# A nanobody interface with a SPOR domain-containing protein

## The starting interface

The starting design is a nanobody that lies against a helix and the neighbouring loops and strands of its target, a SPOR domain-containing protein from Bacteroidia. All structures and outcomes here are computed, not measured.

Target: MQHLKKERQEKAKPEQKEKTYDTGEYTQPANYGDVSMRSEEVEVVRGAIDHKAKYFIILGSFSVEDNANKLVRRLAKQGFAPNILRSPSGMYRVSGYYFNDERAARMEVDAIRKKYPEYDDLWLLIKK

Starting design: EVQLVESGGGLVQAGGSLRLSCVASGIDVELNNMAWYRQPPGNERDWVATILLDIIDYADSVKGRFTVSRDNAKNTLYLQMNSLEPEDTATYYCWDGNNRIWGQGTLVTVSS

This is the structural model for those sequences.
Amino acid sequence: MQHLKKERQEKAKPEQKEKTYDTGEYTQPANYGDVSMRSEEVEVVRGAIDHKAKYFIILGSFSVEDNANKLVRRLAKQGFAPNILRSPSGMYRVSGYYFNDERAARMEVDAIRKKYPEYDDLWLLIKK
Amino acid sequence: EVQLVESGGGLVQAGGSLRLSCVASGIDVELNNMAWYRQPPGNERDWVATILLDIIDYADSVKGRFTVSRDNAKNTLYLQMNSLEPEDTATYYCWDGNNRIWGQGTLVTVSS
């Protein structure tokens, strides 16, 4: 693919439009941060995954696999555990961490937002 | 419990070669996002190489000289280091990104 990536989610326009900090899908207690959550039937195409893994912190989505691979390399240098999931629509979603517990996932979202302002459009994928 | 144990470090002359090993337990090196890092004396840890299924990447400073690989049957990650330079002197660490666990490290000293 010869299209140059400008930002980590530039090629994920449909999913990026759906990524919001709207908490309408769950009740947020006081002092908890907002995070968009979405359930998808995804296929793991890169990286290690426990079959029990349920919650994935998505840091970027791309239509071109090579752009997803570039983010994987950057995340690895930053100390994440990146995986690539393929959505039913064919997007390559790059996860930084996965969990089988929602509270653990939300705690990590808070930690990532505090340390990495550049990932402000992150969201939680719930793997069907 | 996840454990990573590095070995294979030592003293080597410039231009020489070493192969480092990282034996893992409590994880599956085939499935996990595995990496090598190194910490030169008095400096921060620097990324060296990543292996994630069929994606393999290297820091610019080691491309063409270092090769990461794994033996899934032995649950072991390797770093083959060729054409070593004094600047490669560091403690080398195996990293499991899924659990955020480091090994204890193995020291590589490259003499001129």
């Amino acid at each position: 693919m010869q299209h140059l990536k400008k930002e980590r989610q530039e090629k994920a326009k449909p999913e990026q439009k759906e990524k919001t900090y709207d908490t309408g899908e769950y009740t947020q207690p006081a002092n908890y941060g907002d995070v968009s959550m979405r359930s998808e039937e995804v296929e793991v195409v890169r990286g290690a995954i426990d079959h029990k893994a349920k919650y994935f912190i998505i840091l970027g989505s791309f239509s071109v696999e090579d752009n997803a691979n570039k983010l994987v390399r950057r995340l690895a240098k930053q100390g994440f555990a990146p995986n690539i999931l393929r959505s039913p629509s064919g997007m390559y979603r790059v996860s930084g961490y996965y969990f089988n517990d929602e509270r653990a996932a939300r705690m990590e979202v808070d930690a990532i937002r505090k340390k990495y302002p550049e990932y402000d459009d992150l969201w939680l994928l719930i793997k069907k | 419990e996840v454990q990573l144990v590095e070995s294979g470090g030592g003293l080597v002359q410039a231009g020489g070669s070493l192969r480092l090993s990282c034996v893992a337990s409590g994880i599956d090196v085939e499935l996990n996002n595995m990496a090598w890092y190194r910490q030169p004396p008095g400096n921060e840890r620097d990324w060296v190489a990543t292996i994630l299924l069929d994606i393999i990447d290297y820091a610019d400073s080691v491309k063409g000289r270092f090769t990461v690989s794994r033996d899934n049957a032995k649950n072991t990650l390797y770093l083959q280091m060729n054409s070593l330079e004094p600047e490669d002197t560091a403690t080398y660490y195996c990293w499991d990104g899924n659990n955020r666990i480091w090994g204890q490290g193995t020291l590589v000293t490259v003499s001129s």

Numbering runs sequentially along each chain rather than by an antibody scheme, and residues are the binder's unless assigned to the target. Framework residues Tyr37 and Trp47 meet the target helix at Ala76 and Lys77, while CDR2 spans target Arg46 and Arg73. CDR1 rests on target Ala48 and Ala81, and CDR3 reaches target Gly79, Tyr97, Tyr98 and Glu108. Each design is made from, and compared with, the best design so far.

## CDR3 and the target loops

Leucine in place of Trp95 is inferior by the score. The tryptophan lies against target Gly79, and the mutant cannot be placed reliably. A broad ring may cover this glycine better than a smaller, branched side chain.

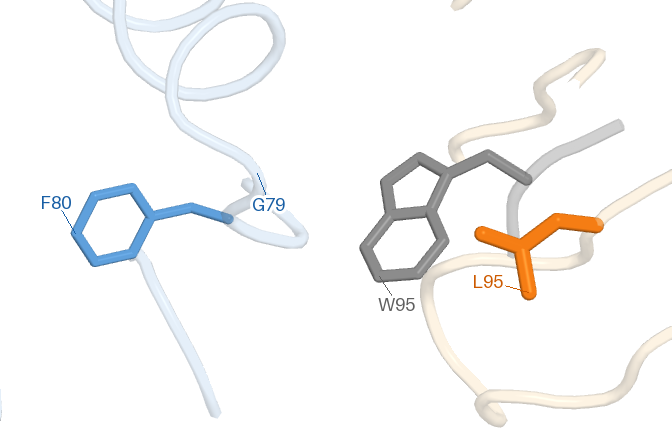
Leucine (orange) in place of Trp95 (gray), with target Gly79 and Phe80 (blue). Only one of the repeated predictions is pictured each time, with dashes for its possible hydrogen bonds; the text follows the consensus of the predictions, so the two can differ.

Serine in place of Asn98 has a negative predicted effect. The asparagine hydrogen-bonds to target Tyr98 and the backbone of target Ala48. Serine may be too short to bridge them, although its pose is uncertain.

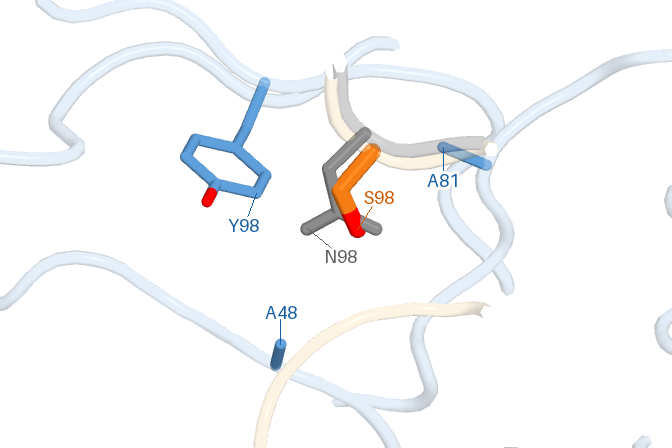
Serine in place of Asn98, overlaid on the earlier pose, with target Ala48, Ala81 and Tyr98.

## CDR2 and its neighbours along the helix

The next design has isoleucine in place of Leu52, tyrosine in place of Asp57 and alanine in place of Gly97. It is far superior by the score, and all three mutations are carried forward. Position 52 moves its contact from target Arg46 to Pro82, and Ala97 settles against target Ala81, which glycine only grazes. Tyr57 gives up the aspartate's salt bridge to target Arg73, but lies against target Val72 and Arg73 and hydrogen-bonds to target Arg46.

The pose also shifts. Tyr37 gains hydrogen bonds to the target backbone at Lys77 and Gly79, Trp47 reaches target Arg73, and Leu53 leaves target Arg46.

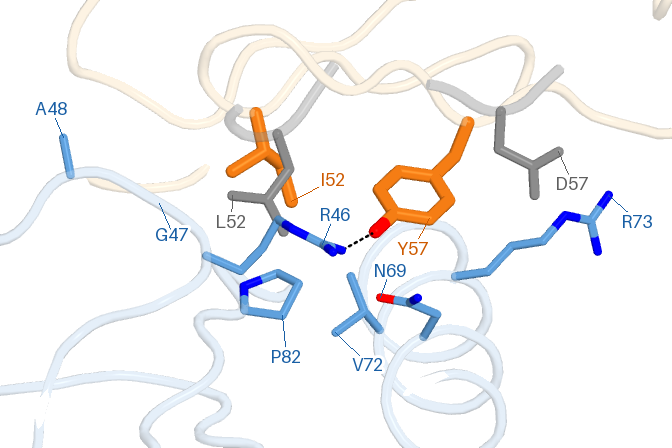
Isoleucine in place of Leu52 and tyrosine in place of Asp57, with target Arg46, Val72, Arg73 and Pro82.

With aspartate back in place of Tyr57, the predicted effect is strongly negative, and no dependable pose emerges. This reversal isolates the tyrosine, whose ring and hydroxyl probably tie the target helix and target Arg46 to one binder side chain.

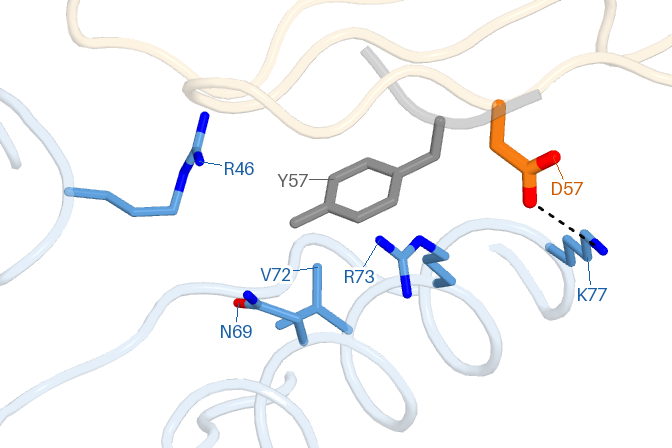
Aspartate in place of Tyr57, with target Arg46, Val72, Arg73 and Lys77.

Isoleucine in place of both Leu31 and Thr50 is far inferior by the score. The original residues touch target Ala48 and Ala76, respectively, and the new pose is unresolved. Either close fit may be sensitive to side-chain shape.

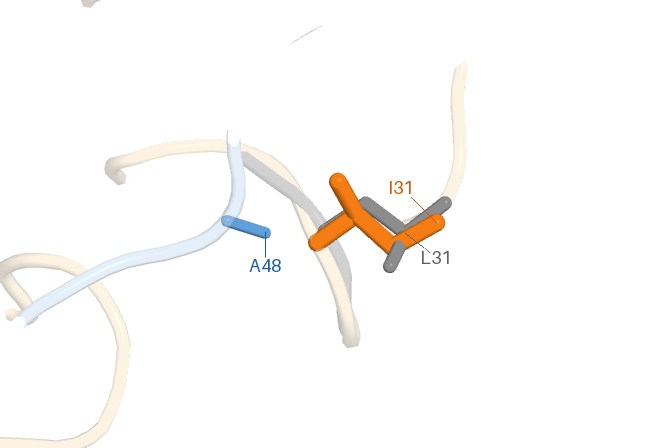
Isoleucine in place of Leu31, overlaid on the earlier pose, with target Ala48.

Lysine in place of Leu53, phenylalanine in place of Tyr57 and asparagine in place of Trp95 together have a large negative predicted effect. Position 53 loses target Gly47 and Ala48, and position 95 loses a hydrogen bond to the backbone of target Gly79. Phenylalanine keeps the helix packing but has no hydroxyl for target Arg46. Tyr37 and Trp47 also lose contacts, and a new hydrogen bond from Asn33 to the target backbone evidently does not compensate.

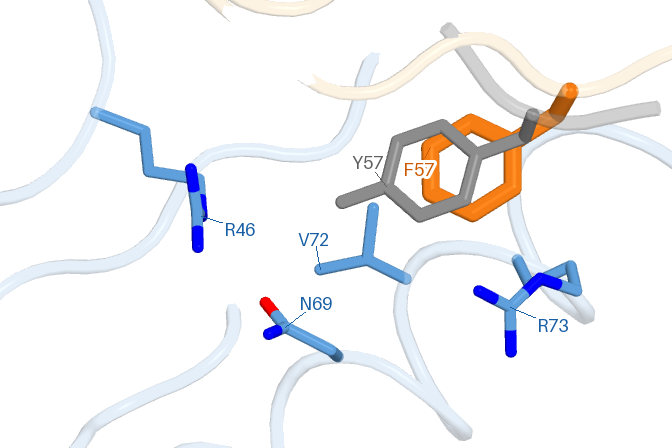
Phenylalanine in place of Tyr57, with target Arg46, Val72 and Arg73.

A design with aspartate in place of Tyr57 and glycine in place of Ala97 is far inferior by the score. It lacks both the ring on the helix and the methyl on target Ala81, and its placement is uncertain. Since the aspartate alone is very costly, the alanine's contribution remains unclear.

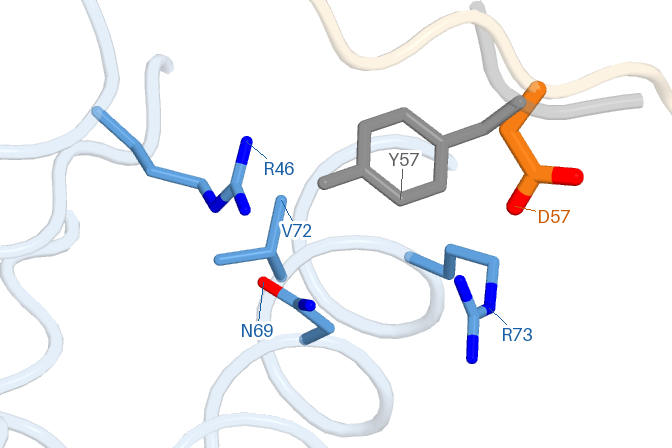
Aspartate in place of Tyr57, with target Arg46, Asn69, Val72 and Arg73.

## The rim and the patch around target Ala81

For phenylalanine in place of Arg100, the predicted effect is strongly negative. Arginine lies along target Tyr97 and forms a salt bridge with target Glu108. The mutant has no reliable pose, plausibly because a neutral ring cannot replace that charge pair.

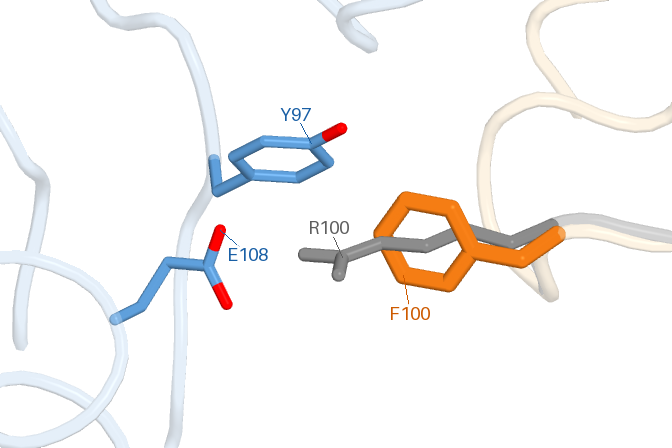
Phenylalanine in place of Arg100, overlaid on the earlier pose, with target Tyr97 and Glu108.

Histidine in place of Asn32, paired with lysine in place of Tyr58, is superior by the score and gives the best design so far. Neither residue at position 32 holds a lasting target contact, and position 58 keeps its backbone hydrogen bond to target Arg73. The contacts do not explain the gain.

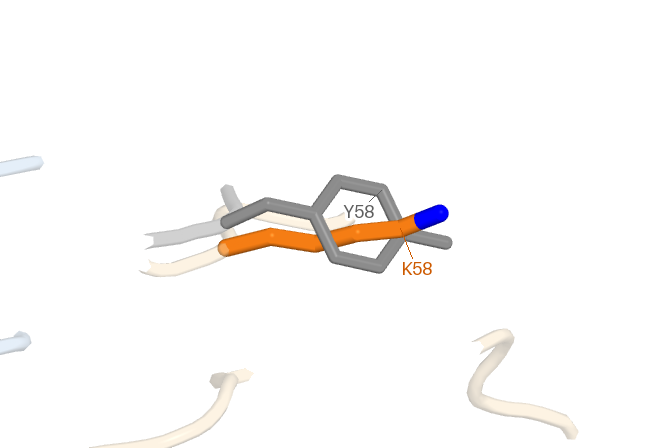
Lysine in place of Tyr58, with no target residue near enough to draw.

Asparagine in place of Ile55 and serine in place of Ala97 have a negative predicted effect. Their respective contacts with target Arg46 and Ala81 persist, and both Asn55 and Asn33 gain hydrogen bonds. The new bonds may not repay the cost of removing water from more polar side chains.

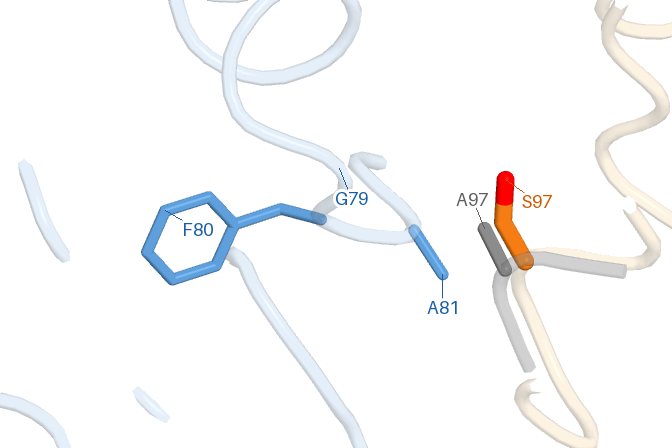
Serine in place of Ala97, with target Gly79, Phe80 and Ala81.

With histidine in place of Tyr57 and aspartate in place of Ala97, the design is far inferior by the score and cannot be positioned with confidence. Histidine may fall short of target Arg46, while aspartate would bring a charge against nonpolar target Ala81.

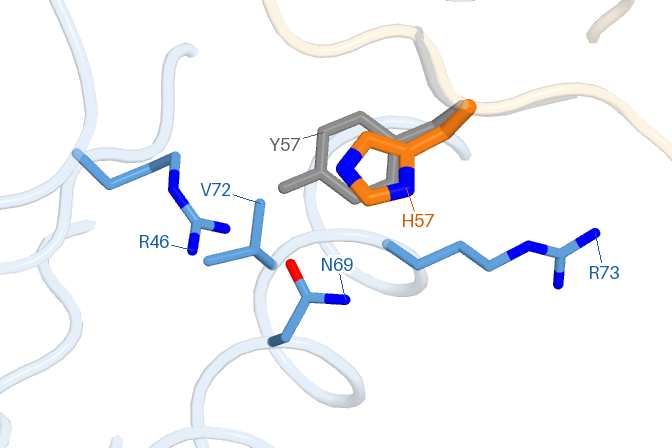
Histidine in place of Tyr57, overlaid on the earlier pose, with target Arg46, Val72 and Arg73.

Combining isoleucine in place of Thr50, glycine in place of Asn98 and threonine in place of Arg100 has a strongly negative predicted effect. The pose is unresolved. Asn98 only brushes the target by this stage, so crowding at target Ala76 or losing the salt bridge to target Glu108 seems a likelier cause.

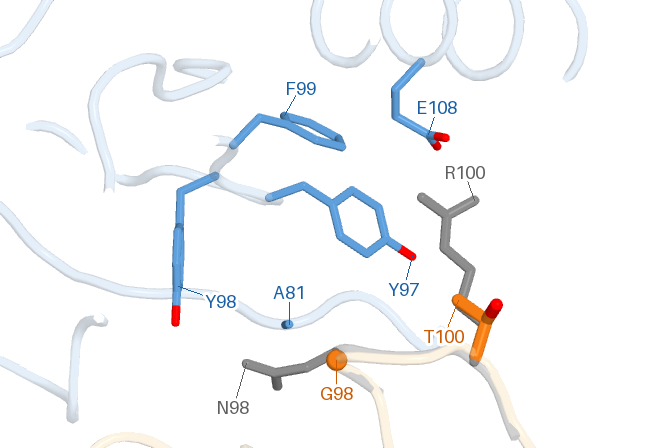
Threonine in place of Arg100 and glycine in place of Asn98, overlaid on the earlier pose, with target Tyr97, Tyr98 and Glu108.

## The surface from target Arg46 to Ala76

Serine in place of Asn33, with aspartate in place of both Leu53 and Tyr57, is far inferior by the score. Ser33 still touches target Ala81, and Asp53 and Asp54 form salt bridges with target Arg46. However, position 57 loses target Val72 and Arg46, Tyr37 loses hydrogen bonds to the target backbone, and Trp47 leaves target Arg73. Added charge pairs appear unable to replace this fit.

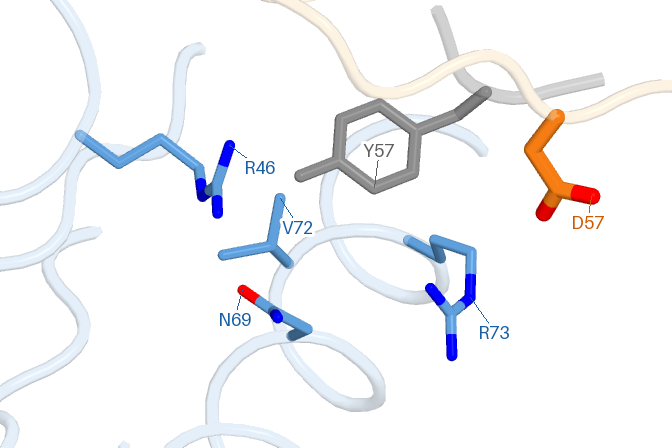
Aspartate in place of Tyr57, shown with target Arg46, Val72 and Arg73.

Leucine in place of Thr50 has a large negative predicted effect. Threonine sits against target Ala76, and leucine yields no trustworthy pose. Together with both Ile50 designs, this suggests little room for a larger nonpolar residue.

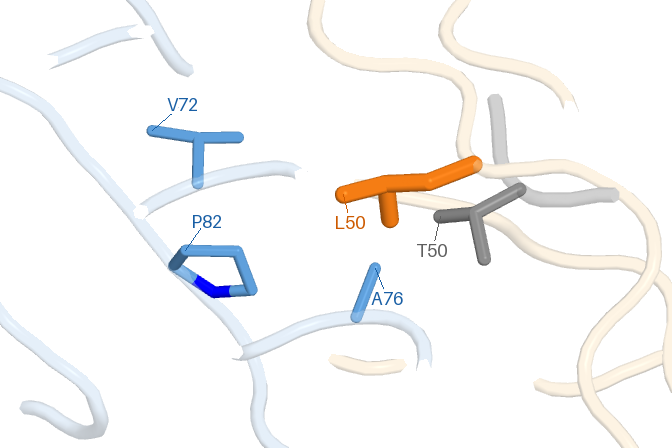
Leucine in place of Thr50, with target Val72, Ala76 and Pro82.

A design carrying glycine in place of Leu31, serine in place of Lys58 and leucine in place of Asn98 is far inferior by the score. Glycine removes the side chain that covers target Ala48, whereas Lys58 bonds through its backbone and Asn98 makes only marginal contact. With the new pose uncertain, no single mutation can be blamed.

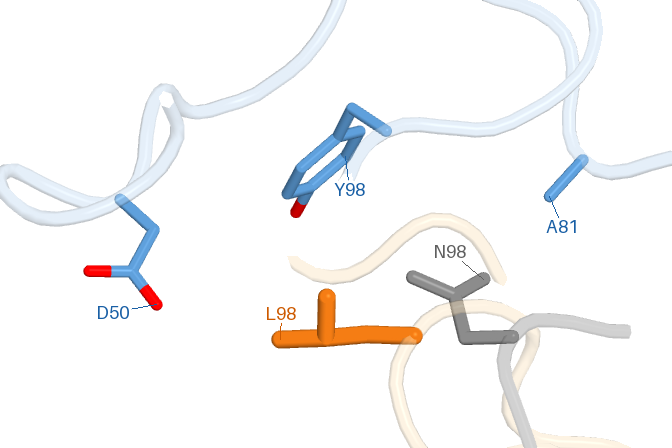
Leucine in place of Asn98, with target Asp50, Ala81 and Tyr98.

Glutamate in place of Leu53 has a positive predicted effect and is carried forward. Leucine rests on target Gly47 and Ala48, while glutamate stays on the glycine and hydrogen-bonds to its backbone. An accessible backbone probably suits this polar partner. Elsewhere, Asn33 gains a hydrogen bond to the backbone of target Pro82, and Ile52 reaches target Arg46.

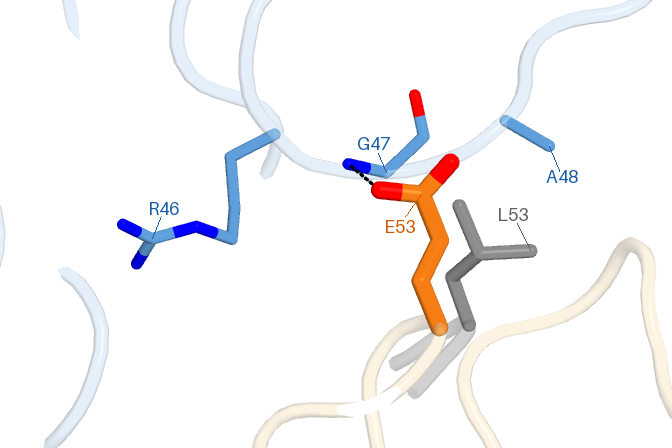
Glutamate in place of Leu53, with target Arg46, Gly47 and Ala48.

Alanine in place of Ile52, valine in place of Ile55 and serine in place of Tyr57 make a design far inferior by the score. All three original residues contact target Arg46. Shortening them together probably strips away its packing, and no clear pose remains.

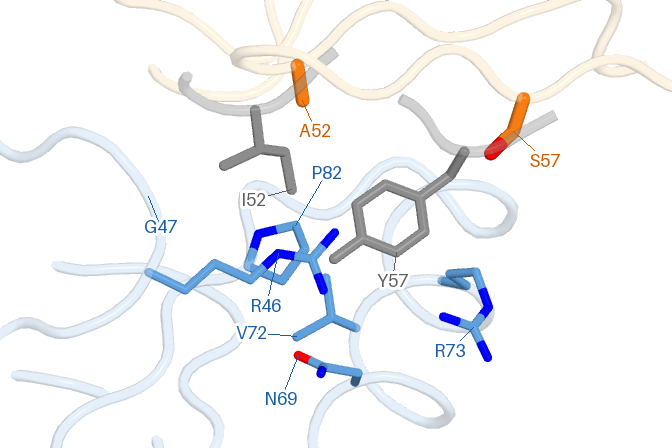
Serine in place of Tyr57 and alanine in place of Ile52, with target Arg46, Val72, Arg73 and Pro82.

With arginine in place of Asn33, phenylalanine in place of Ile52 and glycine in place of Arg100, the predicted effect is strongly negative. The binder's placement is unreliable. The larger residues may crowd target Ala81 and Pro82, and glycine cannot pair with target Glu108.

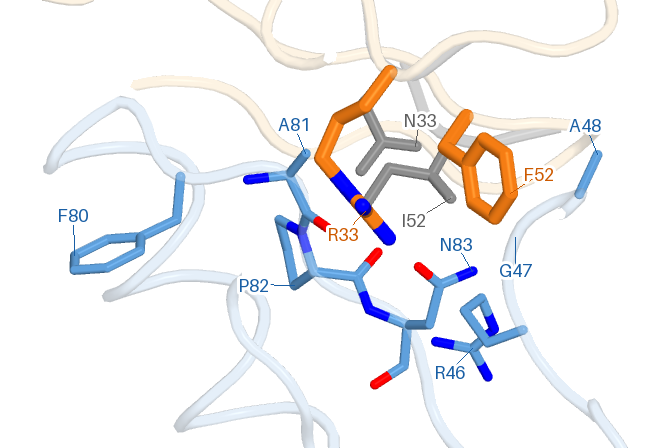
Arginine in place of Asn33 and phenylalanine in place of Ile52, overlaid on the earlier pose, with target Arg46, Ala81 and Pro82.

## The whole interface

The best design overall carries His32, Ile52, Glu53, Tyr57, Lys58 and Ala97. It is far superior to the start by the score, and its interface is predicted with confidence.

Final design: EVQLVESGGGLVQAGGSLRLSCVASGIDVELHNMAWYRQPPGNERDWVATIIEDIIYKADSVKGRFTVSRDNAKNTLYLQMNSLEPEDTATYYCWDANNRIWGQGTLVTVSS

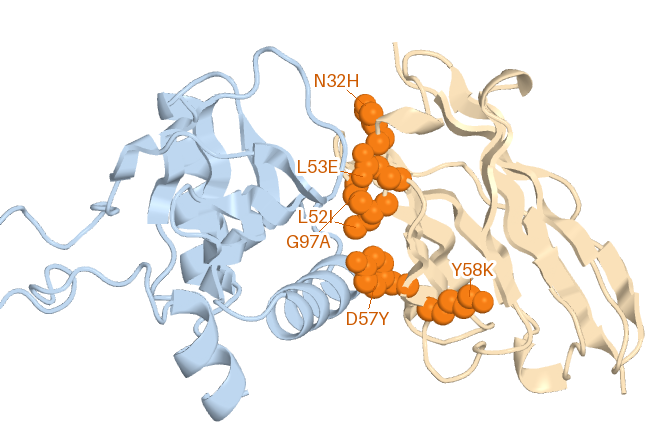
The final complex, with the target pale blue, the binder pale orange and the side chains that differ from the start as orange spheres.

The predictions favor tyrosine at position 57, its ring against target Val72 and Arg73 and its hydroxyl available to target Arg46 and Asn69. They also favor arginine at 100 opposite target Glu108, tryptophan at 95 beside target Gly79, compact threonine at 50 and glutamate at 53 on target Gly47. Nonpolar Leu31, Ile52, Ile55 and Ala97 fill out the packing, although their support comes only from combined mutations. Asn33 and Tyr37 hydrogen-bond to the target backbone, while Trp47 covers the helix and Asp60 pairs with target Arg73.

The predictions disfavor adding bulk at position 50, removing the charge at 100, shrinking 57 or 95, and making 55 and 97 polar together. Extra hydrogen bonds appear to help when the surrounding packing, especially along the helix, stays intact and keeps its nonpolar character.